# Shaping an antibody against a molybdopterin synthase subunit

The target is the molybdopterin synthase sulfur carrier subunit from Reinekea: MNTITVKFFARLREQSGVDAMDLEIGDMTKLSELIAQLQDQHQDWTILQQKNLMAAVNHSMITDDCLLAAGDEVALFPPVTGG

Starting antibody Fv (each chain numbered sequentially; H: marks heavy, L: light, and target residues have no prefix): VH: QVQLPESGPRLVKPSETLSLTCSVSGESVTNSNNIWTWIRQHPGKGLEWIGNIYHDGSTNYSPSLKTRLTISIDTSKNQFYLRLNSATAADTAVYYCARFNTNLGVTSTSHYGMDVWGQGTTVTVSS VL: DIVMTQSPLSLPVTPGEPASISCRSSQSIEYLFGVLYLDWYLQKPGQSPQLLIYLGSNRASGVPDRFSGSGSGTYFTLKISRVEAEDVGVYYCMQRFETPWTFGQGTKVEIK

The two are predicted to dock like this:
């Protein structure tokens, strides 16, 4: 069993009502698939559904998909609204 | 193993309510990883999504059916239901229930997506 | 609503030969990191639909590796590298990028 910690920040944390959650994933699970699982589970979290959602894995911002491993920490951030 | 037989009246008169039951066995309807789904297939046509219900009772409905549609769960019976008010001949179809599994921890008996479907039940809306 | 358009609608095949089914969406169904909110189903004669491919390219457990899915943006393809008699039926693409979830019209694959 592979457990991932997902942390939510800013307006996404407020909308979800949680700071973090633990999720179980299979071997060879990609970050994109984890995000899809959360989007499928939480259709009412409209910030999570936005196209420019940002992610970090183990404190490193991610610009390309990657495989996840047990114990990884995934941080999800709402889109930046520039001035 | 998870099974989802559909049941209910096969003939419904116009203007009456179409009511179907999906009986879930091998798993609880309260499993938070699952979205419970109704799909229909009109005679000689393709598949049409009707709506979803989540373990917490929240729903998403097809906009074309939303004003007539109710999907609900009964956890004590481990069932979920389709009610479609004011039936017309256009509601004649085979109705399927399905499980949408959102657990990425895939097992030999479960997969991400609509991995379990009922056998389908034909409902005819006719005078 | 996102309209899904399949081609061809009828596909007669000879066993052992490849087959290809395309699906177009009326708008992009691709999310972050290129994930496609597109699933493929097969409805064999007299049976309920069964899941073949989820999220564009992932085979469901037990689905043979002769089935492959690919695509990006608004254009998607299901390929069968060597068709077998058991592969006959109607194939549907479905988008779940947004509600309502919508299916293509179906592609009927049959032995000629």
């Amino acid at each position: 069993m592979n457990t991932i910690t997902v942390k939510f920040f800013a307006r996404l944390r407020e909308q979800s009502g949680v700071d973090a959650m633990d999720l179980e994933i299979g071997d060879m699970t990609k970050l994109s698939e984890l995000i899809a699982q959360l989007q499928d589970q939480h259709q009412d979290w409209t910030i999570l559904q936005q196209k420019n959602l940002m992610a970090a894995v183990n404190h490193s911002m991610i610009t390309d998909d990657c495989l996840l491993a047990a114990g990884d920490e995934v941080a999800l951030f709402p889109p930046v609204t520039g001035g | 193993q998870v099974q989802l037989p559909e049941s209910g009246p096969r003939l419904v008169k116009p203007s009456e309510t179409l009511s179907l039951t999906c009986s879930v066995s091998g798993e609880s309807v309260t499993n938070s990883n699952n979205i419970w789904t109704w799909i229909r297939q009109h005679p000689g046509k393709g598949l049409e999504w009707i709506g979803n219900i989540y373990h917490d009772g929240s729903t998403n409905y097809s906009p074309s059916l939303k004003t007539r549609l109710t999907i609900s769960i009964d956890t004590s019976k481990n069932q979920f239901y389709l009610r479609l008010n004011s039936a017309t001949a256009a509601d004649t179809a085979v109705y399927y229930c399905a499980r949408f599994n959102t657990n990425l921890g895939v097992t030999s008996t479960s997969h991400y997506g609509m991995d379990v479907w009922g056998q389908g039940t034909t409902v005819t809306v006719s005078s | 609503d996102i309209v899904m358009t399949q081609s061809p609608l009828s596909l007669p095949v000879t066993p052992g030969e490849p087959a290809s089914i395309s699906c177009r969406s009326s708008q992009s169904i691709e999310y972050l990191f290129g994930v496609l909110y597109l699933d493929w189903y097969l409805q064999k004669p007299g049976q309920s639909p069964q899941l073949l491919i989820y999220l564009g390219s992932n085979r469901a457990s037990g689905v043979p590796d002769r089935f492959s899915g690919s695509g990006s943006g608004t254009y998607f393809t299901l390929k069968i590298s060597r068709v077998e008699a058991e592969d006959v039926g109607v194939y549907y693409c479905m988008q779940r990028f947004e509600t309502p979830w919508t299916f293509g019209q179906g592609t009927k694959v049959e032995i000629k």

All structures and effects on binding here are computed rather than measured, so they may be mistaken.

## Around D40 on the target helix

L:R96 in CDR-L3 forms a salt bridge with D40. What does L:R96Y do?

Prediction: The calculation strongly disfavors it, and the starting design remains the current lead. The tyrosine cannot be placed reliably, but losing the positive charge beside D40 is a likely cause.

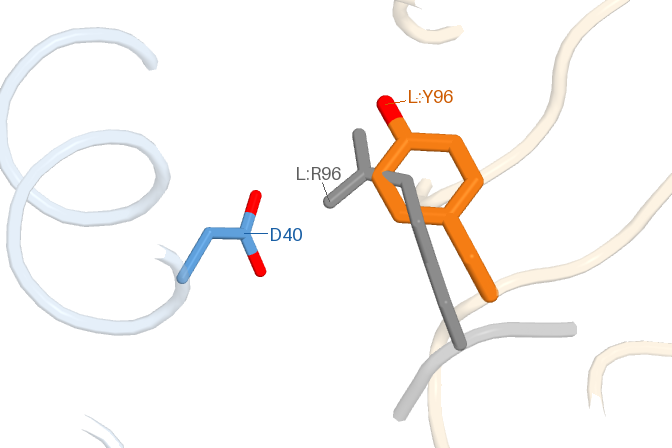
L:R96Y beside target D40, with the old side chain gray, the new one orange and the target blue. In every panel, a dashed line is a polar contact in that particular model; a bond that most other predictions lack is treated as absent in the text.

L:Y37 in CDR-L1 rests against A36 and hydrogen-bonds to Q39. How does L:Y37K fare?

Prediction: This candidate is predicted to boost binding and becomes the current lead. Lysine keeps both contacts and adds a salt bridge to D40, which probably explains the gain.

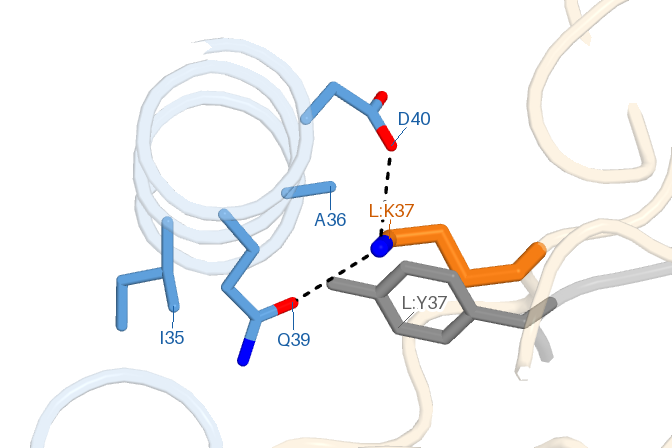
L:Y37K with target A36, Q39 and D40.

H:F100 in CDR-H3 lies against D40, while L:N58 in CDR-L2 grazes E33. What follows from H:F100I with L:N58V?

Prediction: Predicted binding is reduced, so the lead stands. Valine still only grazes E33, and isoleucine finds no stable contact. Lost packing on D40 may be responsible, though neither mutation is tested alone.

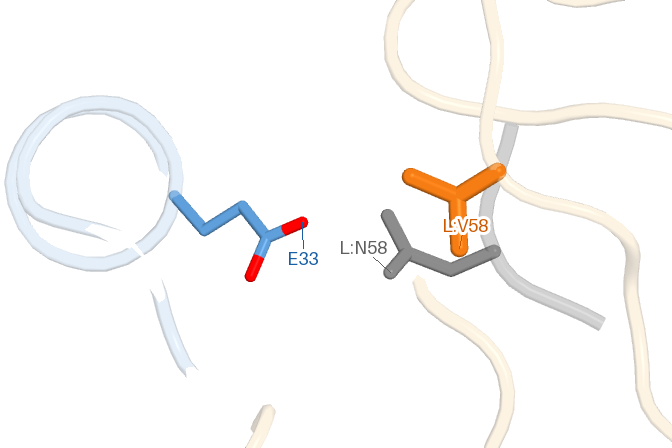
L:N58V near target E33.

## Along the helix and its flanks

H:L104 in CDR-H3 nestles against E33 and Q37. What is the effect of H:L104E?

Prediction: It is a predicted loss, and leucine stays. Glutamate hardly reaches Q37, plausibly because an acid is a poor neighbor for E33.

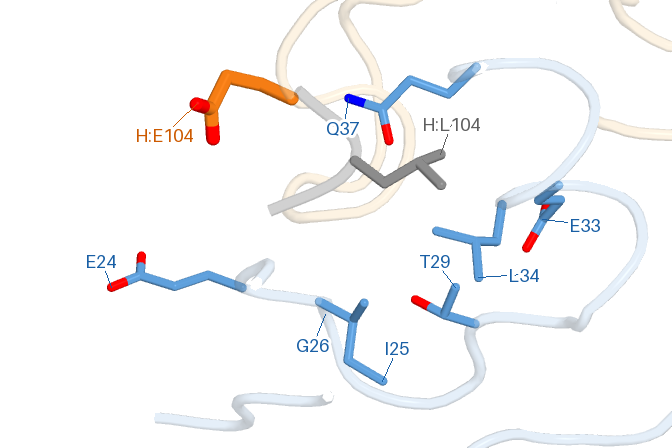
H:L104E among target I25, E33, L34 and Q37.

L:V35 in CDR-L1 touches S32. What happens with L:V35I?

Prediction: Predicted binding is essentially unchanged, and valine stays. Isoleucine touches the same serine without finding another partner, while L:F33 loses contact with target I35.

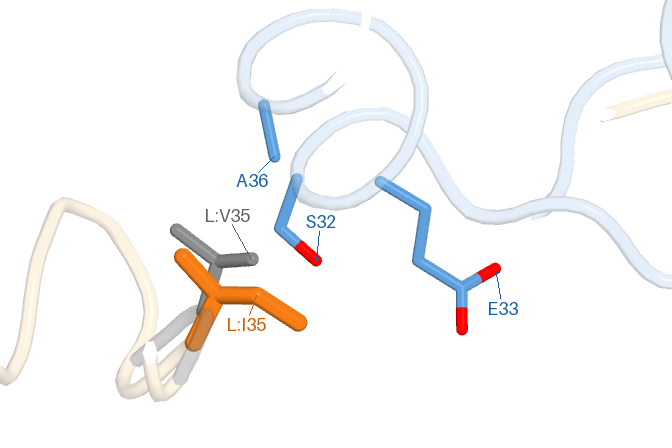
L:V35I with target S32, E33 and A36.

H:G105 in CDR-H3 skims G26, and L:Y31 in CDR-L1 leans on Q39 and Q49. What about H:G105E plus L:Y31E?

Prediction: The pair is predicted to diminish binding and is dropped. H:E105 meets E24 and I25, bringing like charges together, and L:E31 trades ring packing for a hydrogen bond to Q39. Either change could be costly.

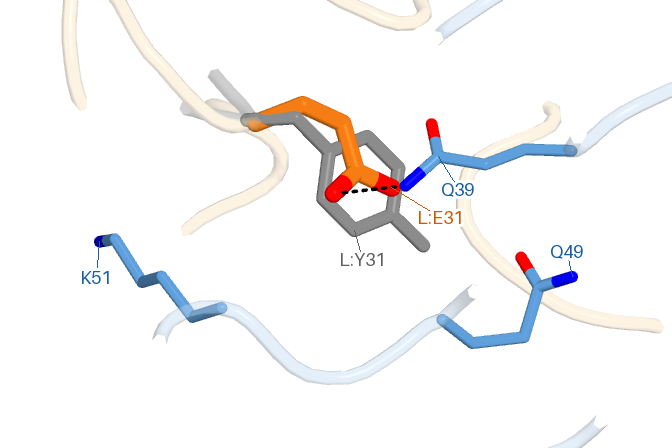
L:Y31E with target Q39, Q49 and K51.

H:T102 in CDR-H3 touches and hydrogen-bonds to Q41, while its backbone bonds to Q37. How does H:T102A compare?

Prediction: The calculation has no real preference, so threonine stays. Alanine bonds to Q41 through its backbone, and the H:L104 backbone picks up Q37, perhaps compensating for the missing hydroxyl.

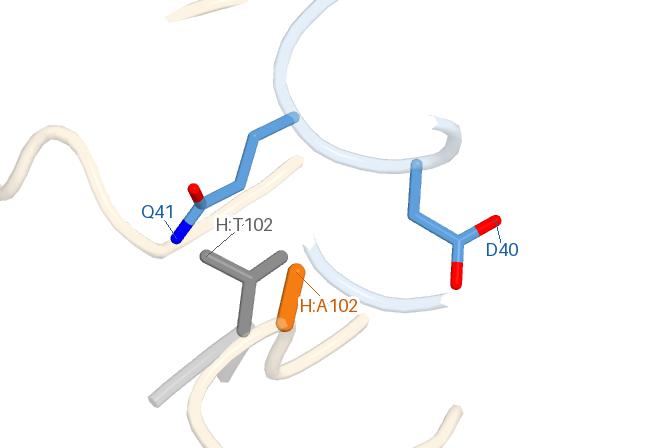
H:T102A beside target D40 and Q41.

H:Y112 in CDR-H3 lies on Q37 and hydrogen-bonds to D40 and the A36 backbone. What does H:Y112W change?

Prediction: Modelled binding holds level, and tyrosine stays. Tryptophan loses the backbone bond but covers E33, A36 and Q37 and still bonds to D40. Either aromatic hydrogen-bond donor seems to serve.

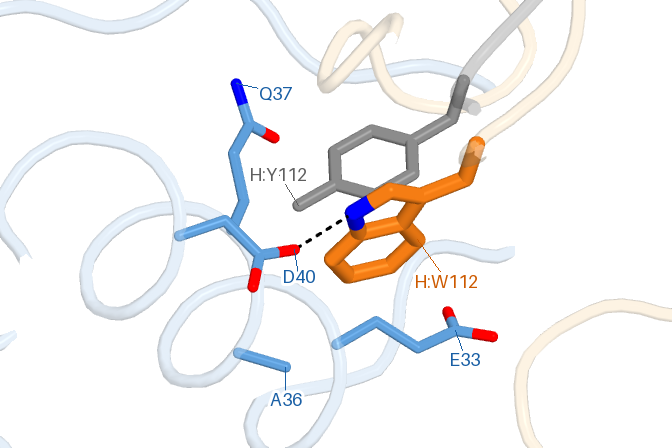
H:Y112W with target E33, A36, Q37 and D40.

H:S58 in CDR-H2 has no lasting target contact, whereas H:F100 meets D40. What comes of H:S58L with H:F100H?

Prediction: Predicted binding is about the same, and neither is kept. Leucine reaches D44, while histidine only brushes D40. The effects may cancel, or both may be small.

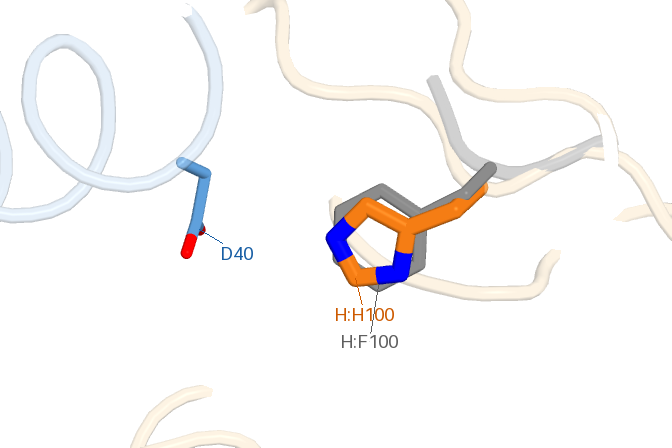
H:F100H near target D40.

## The surface around I35 and the Q43 loop

L:F33 in CDR-L1 spreads across L31, I35 and the loop from I62 to D65. How does L:F33M fare?

Prediction: It is favored by the calculation and joins L:Y37K in the current lead. Methionine settles against I35 and A55, and neighboring L:L32 gains a backbone-to-backbone hydrogen bond with K51. A flexible hydrophobic side chain may let CDR-L1 seat better despite touching less of the target itself.

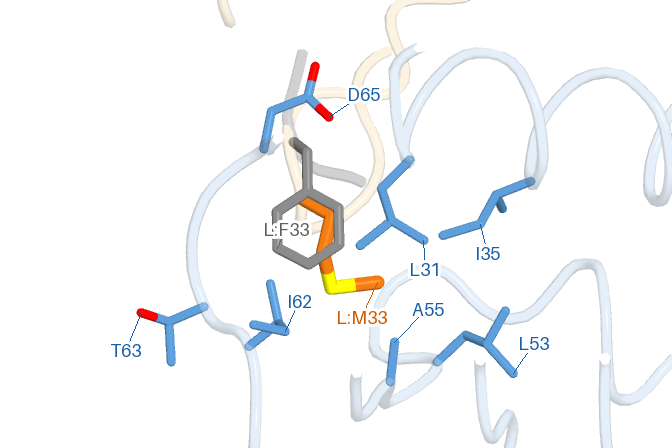
L:F33M with target L31, I35, A55 and I62.

In this lead, L:V35 touches S32, I35 and A36. What does L:V35I do now?

Prediction: This time predicted binding is reduced, and valine stays. Isoleucine keeps S32 and I35 but loses A36, and L:L32 loses its backbone bond to K51. Bulk that was tolerated earlier may disturb the reseated loop.

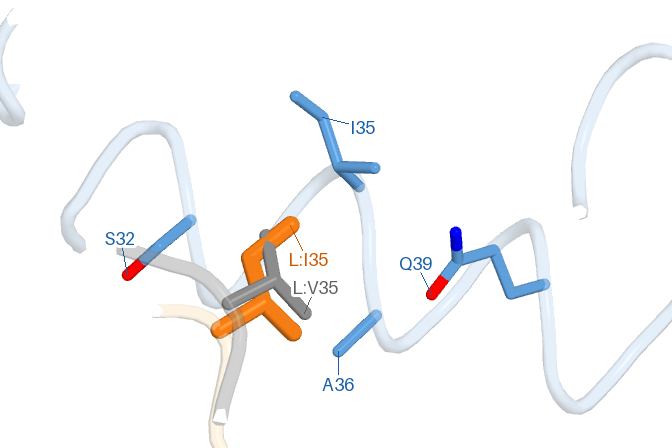
L:V35I with target S32, I35 and A36.

H:N60 in CDR-H2 hydrogen-bonds to Q43. What follows from H:N60H?

Prediction: The candidate is disfavored by the calculation and set aside. Histidine keeps the bond and adds packing against Q43, so the contacts do not explain the loss.

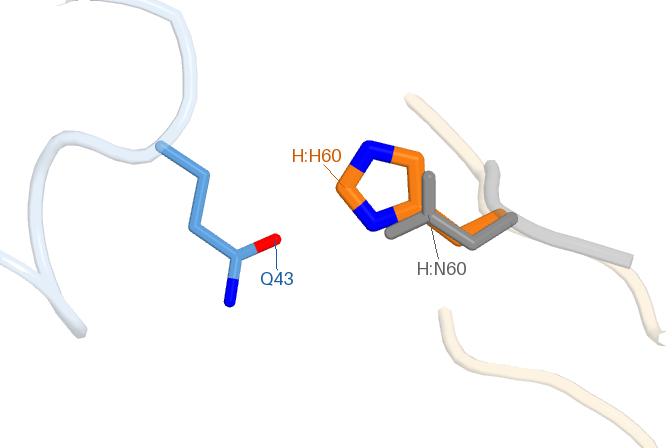
H:N60H beside target Q43.

L:G34 in CDR-L1 makes only glancing contact with S32. What happens with L:G34F?

Prediction: Predicted binding scarcely moves, so glycine stays. The ring covers L31, S32 and I62 through D65, while CDR-H3 loses some contacts and rearranges its backbone bonds. Those shifts may offset the added packing.

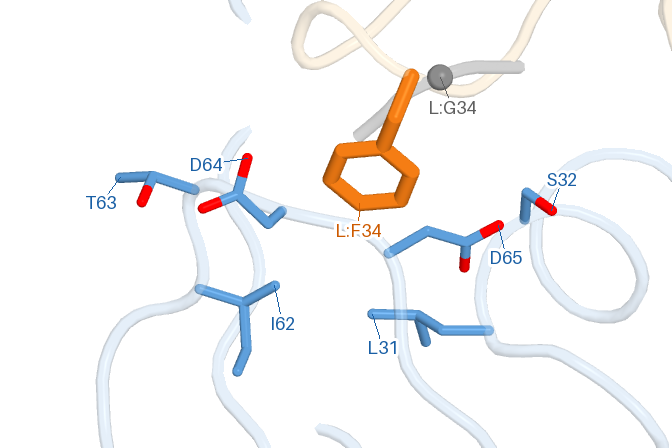
L:G34F with target L31, S32 and I62 through D65.

## The helix end and the loops beyond

L:K37 touches A36, hydrogen-bonds to Q39 and pairs with D40. What is the effect of L:K37L?

Prediction: The result is a large predicted loss, and lysine stays. Leucine merely grazes A36 and Q39 and can form neither polar interaction. With tyrosine ranking below lysine earlier, this suggests that both hydrogen bonding and charge matter.

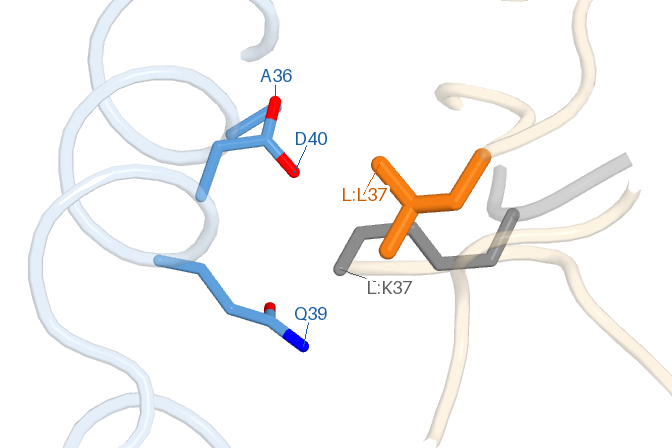
L:K37L with target A36, Q39 and D40.

H:T102 now rests on D40 and Q41, with a backbone bond to Q41. How does H:T102I compare?

Prediction: It is predicted to diminish binding and is not kept. Isoleucine retains the packing but loses the bond. Since alanine was tolerated in an earlier lead, extra bulk may be the problem.

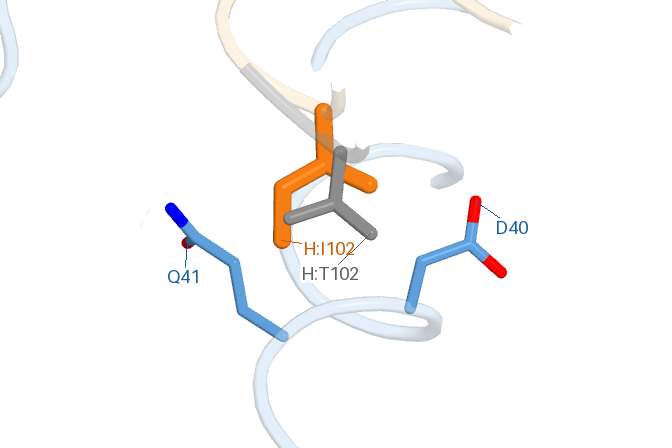
H:T102I beside target D40 and Q41.

H:S58 now lightly brushes Q43. What does H:S58D do?

Prediction: Predicted binding is effectively unchanged, and serine stays. Aspartate is just as peripheral, although H:Y54 loses its bond to Q43. Position H:58 appears to contribute little.

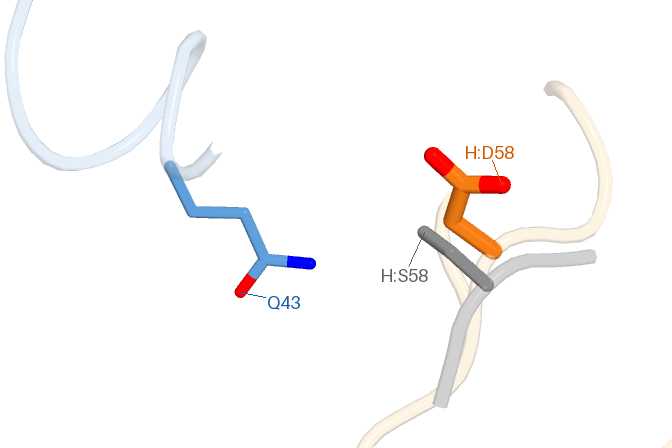
H:S58D near target Q43.

H:Y54 in CDR-H2 touches and hydrogen-bonds to Q43, while H:Y112 lies on Q37 and bonds to D40 and the A36 and Q37 backbones. What about H:Y54L with H:Y112K?

Prediction: Predicted binding falls sharply, and both tyrosines stay. Leucine shifts to Q41, and lysine only skims E33 without pairing with D40. The lost hydrogen bonds probably matter, but the cost cannot be divided between the mutations.

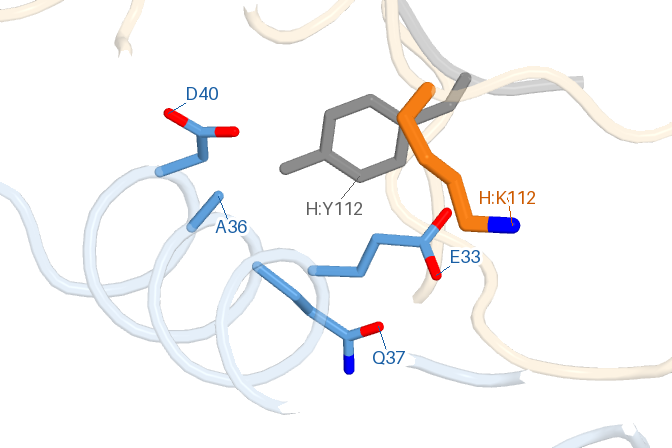
H:Y112K with target E33, A36, Q37 and D40.

In CDR-L1, L:S28 just reaches K51, while L:L32 touches N52 and shares a backbone bond with K51. What comes of L:S28D with L:L32R?

Prediction: This candidate gives a predicted gain and becomes the current lead. Aspartate forms a salt bridge with K51, and arginine keeps leucine's contacts while extending to M54. L:F97 also comes against K51. Charge pairing and longer reach may both help, though neither mutation is isolated.

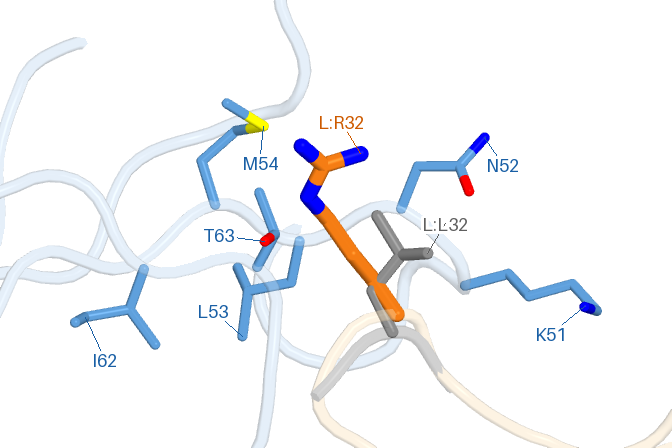
L:L32R with target K51, N52 and M54.

## The whole interface

The best design carries L:S28D, L:L32R, L:F33M and L:Y37K. Its interface is confidently modelled, and its predicted binding is greatly improved over the start.

Final sequence: VH: QVQLPESGPRLVKPSETLSLTCSVSGESVTNSNNIWTWIRQHPGKGLEWIGNIYHDGSTNYSPSLKTRLTISIDTSKNQFYLRLNSATAADTAVYYCARFNTNLGVTSTSHYGMDVWGQGTTVTVSS VL: DIVMTQSPLSLPVTPGEPASISCRSSQDIEYRMGVLKLDWYLQKPGQSPQLLIYLGSNRASGVPDRFSGSGSGTYFTLKISRVEAEDVGVYYCMQRFETPWTFGQGTKVEIK

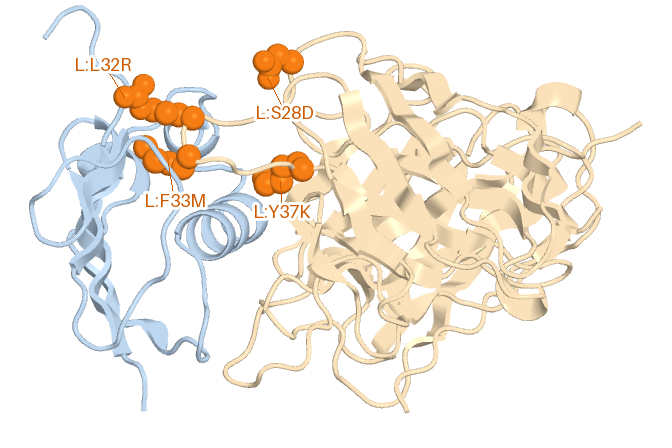
The final complex, with the target pale blue, the binder pale orange and the mutated side chains as orange spheres.

The predictions favor positive side chains at L:37 and L:96 to meet D40, supported by an aromatic hydrogen-bond donor at H:112. Along the helix, they prefer hydrophobic leucine at H:104, flexible methionine at L:33, compact valine at L:35 and a small residue at H:102. The K51 loop is best matched by aspartate at L:28 together with arginine at L:32, while H:Y54 and H:N60 supply hydrogen bonds to Q43.

They argue against removing D40's charged partners, placing acids near E33 or possibly E24, replacing H:Y54 and H:Y112 together with nonaromatic residues, and enlarging L:V35 or H:T102. Extra contact alone does not ensure a predicted gain.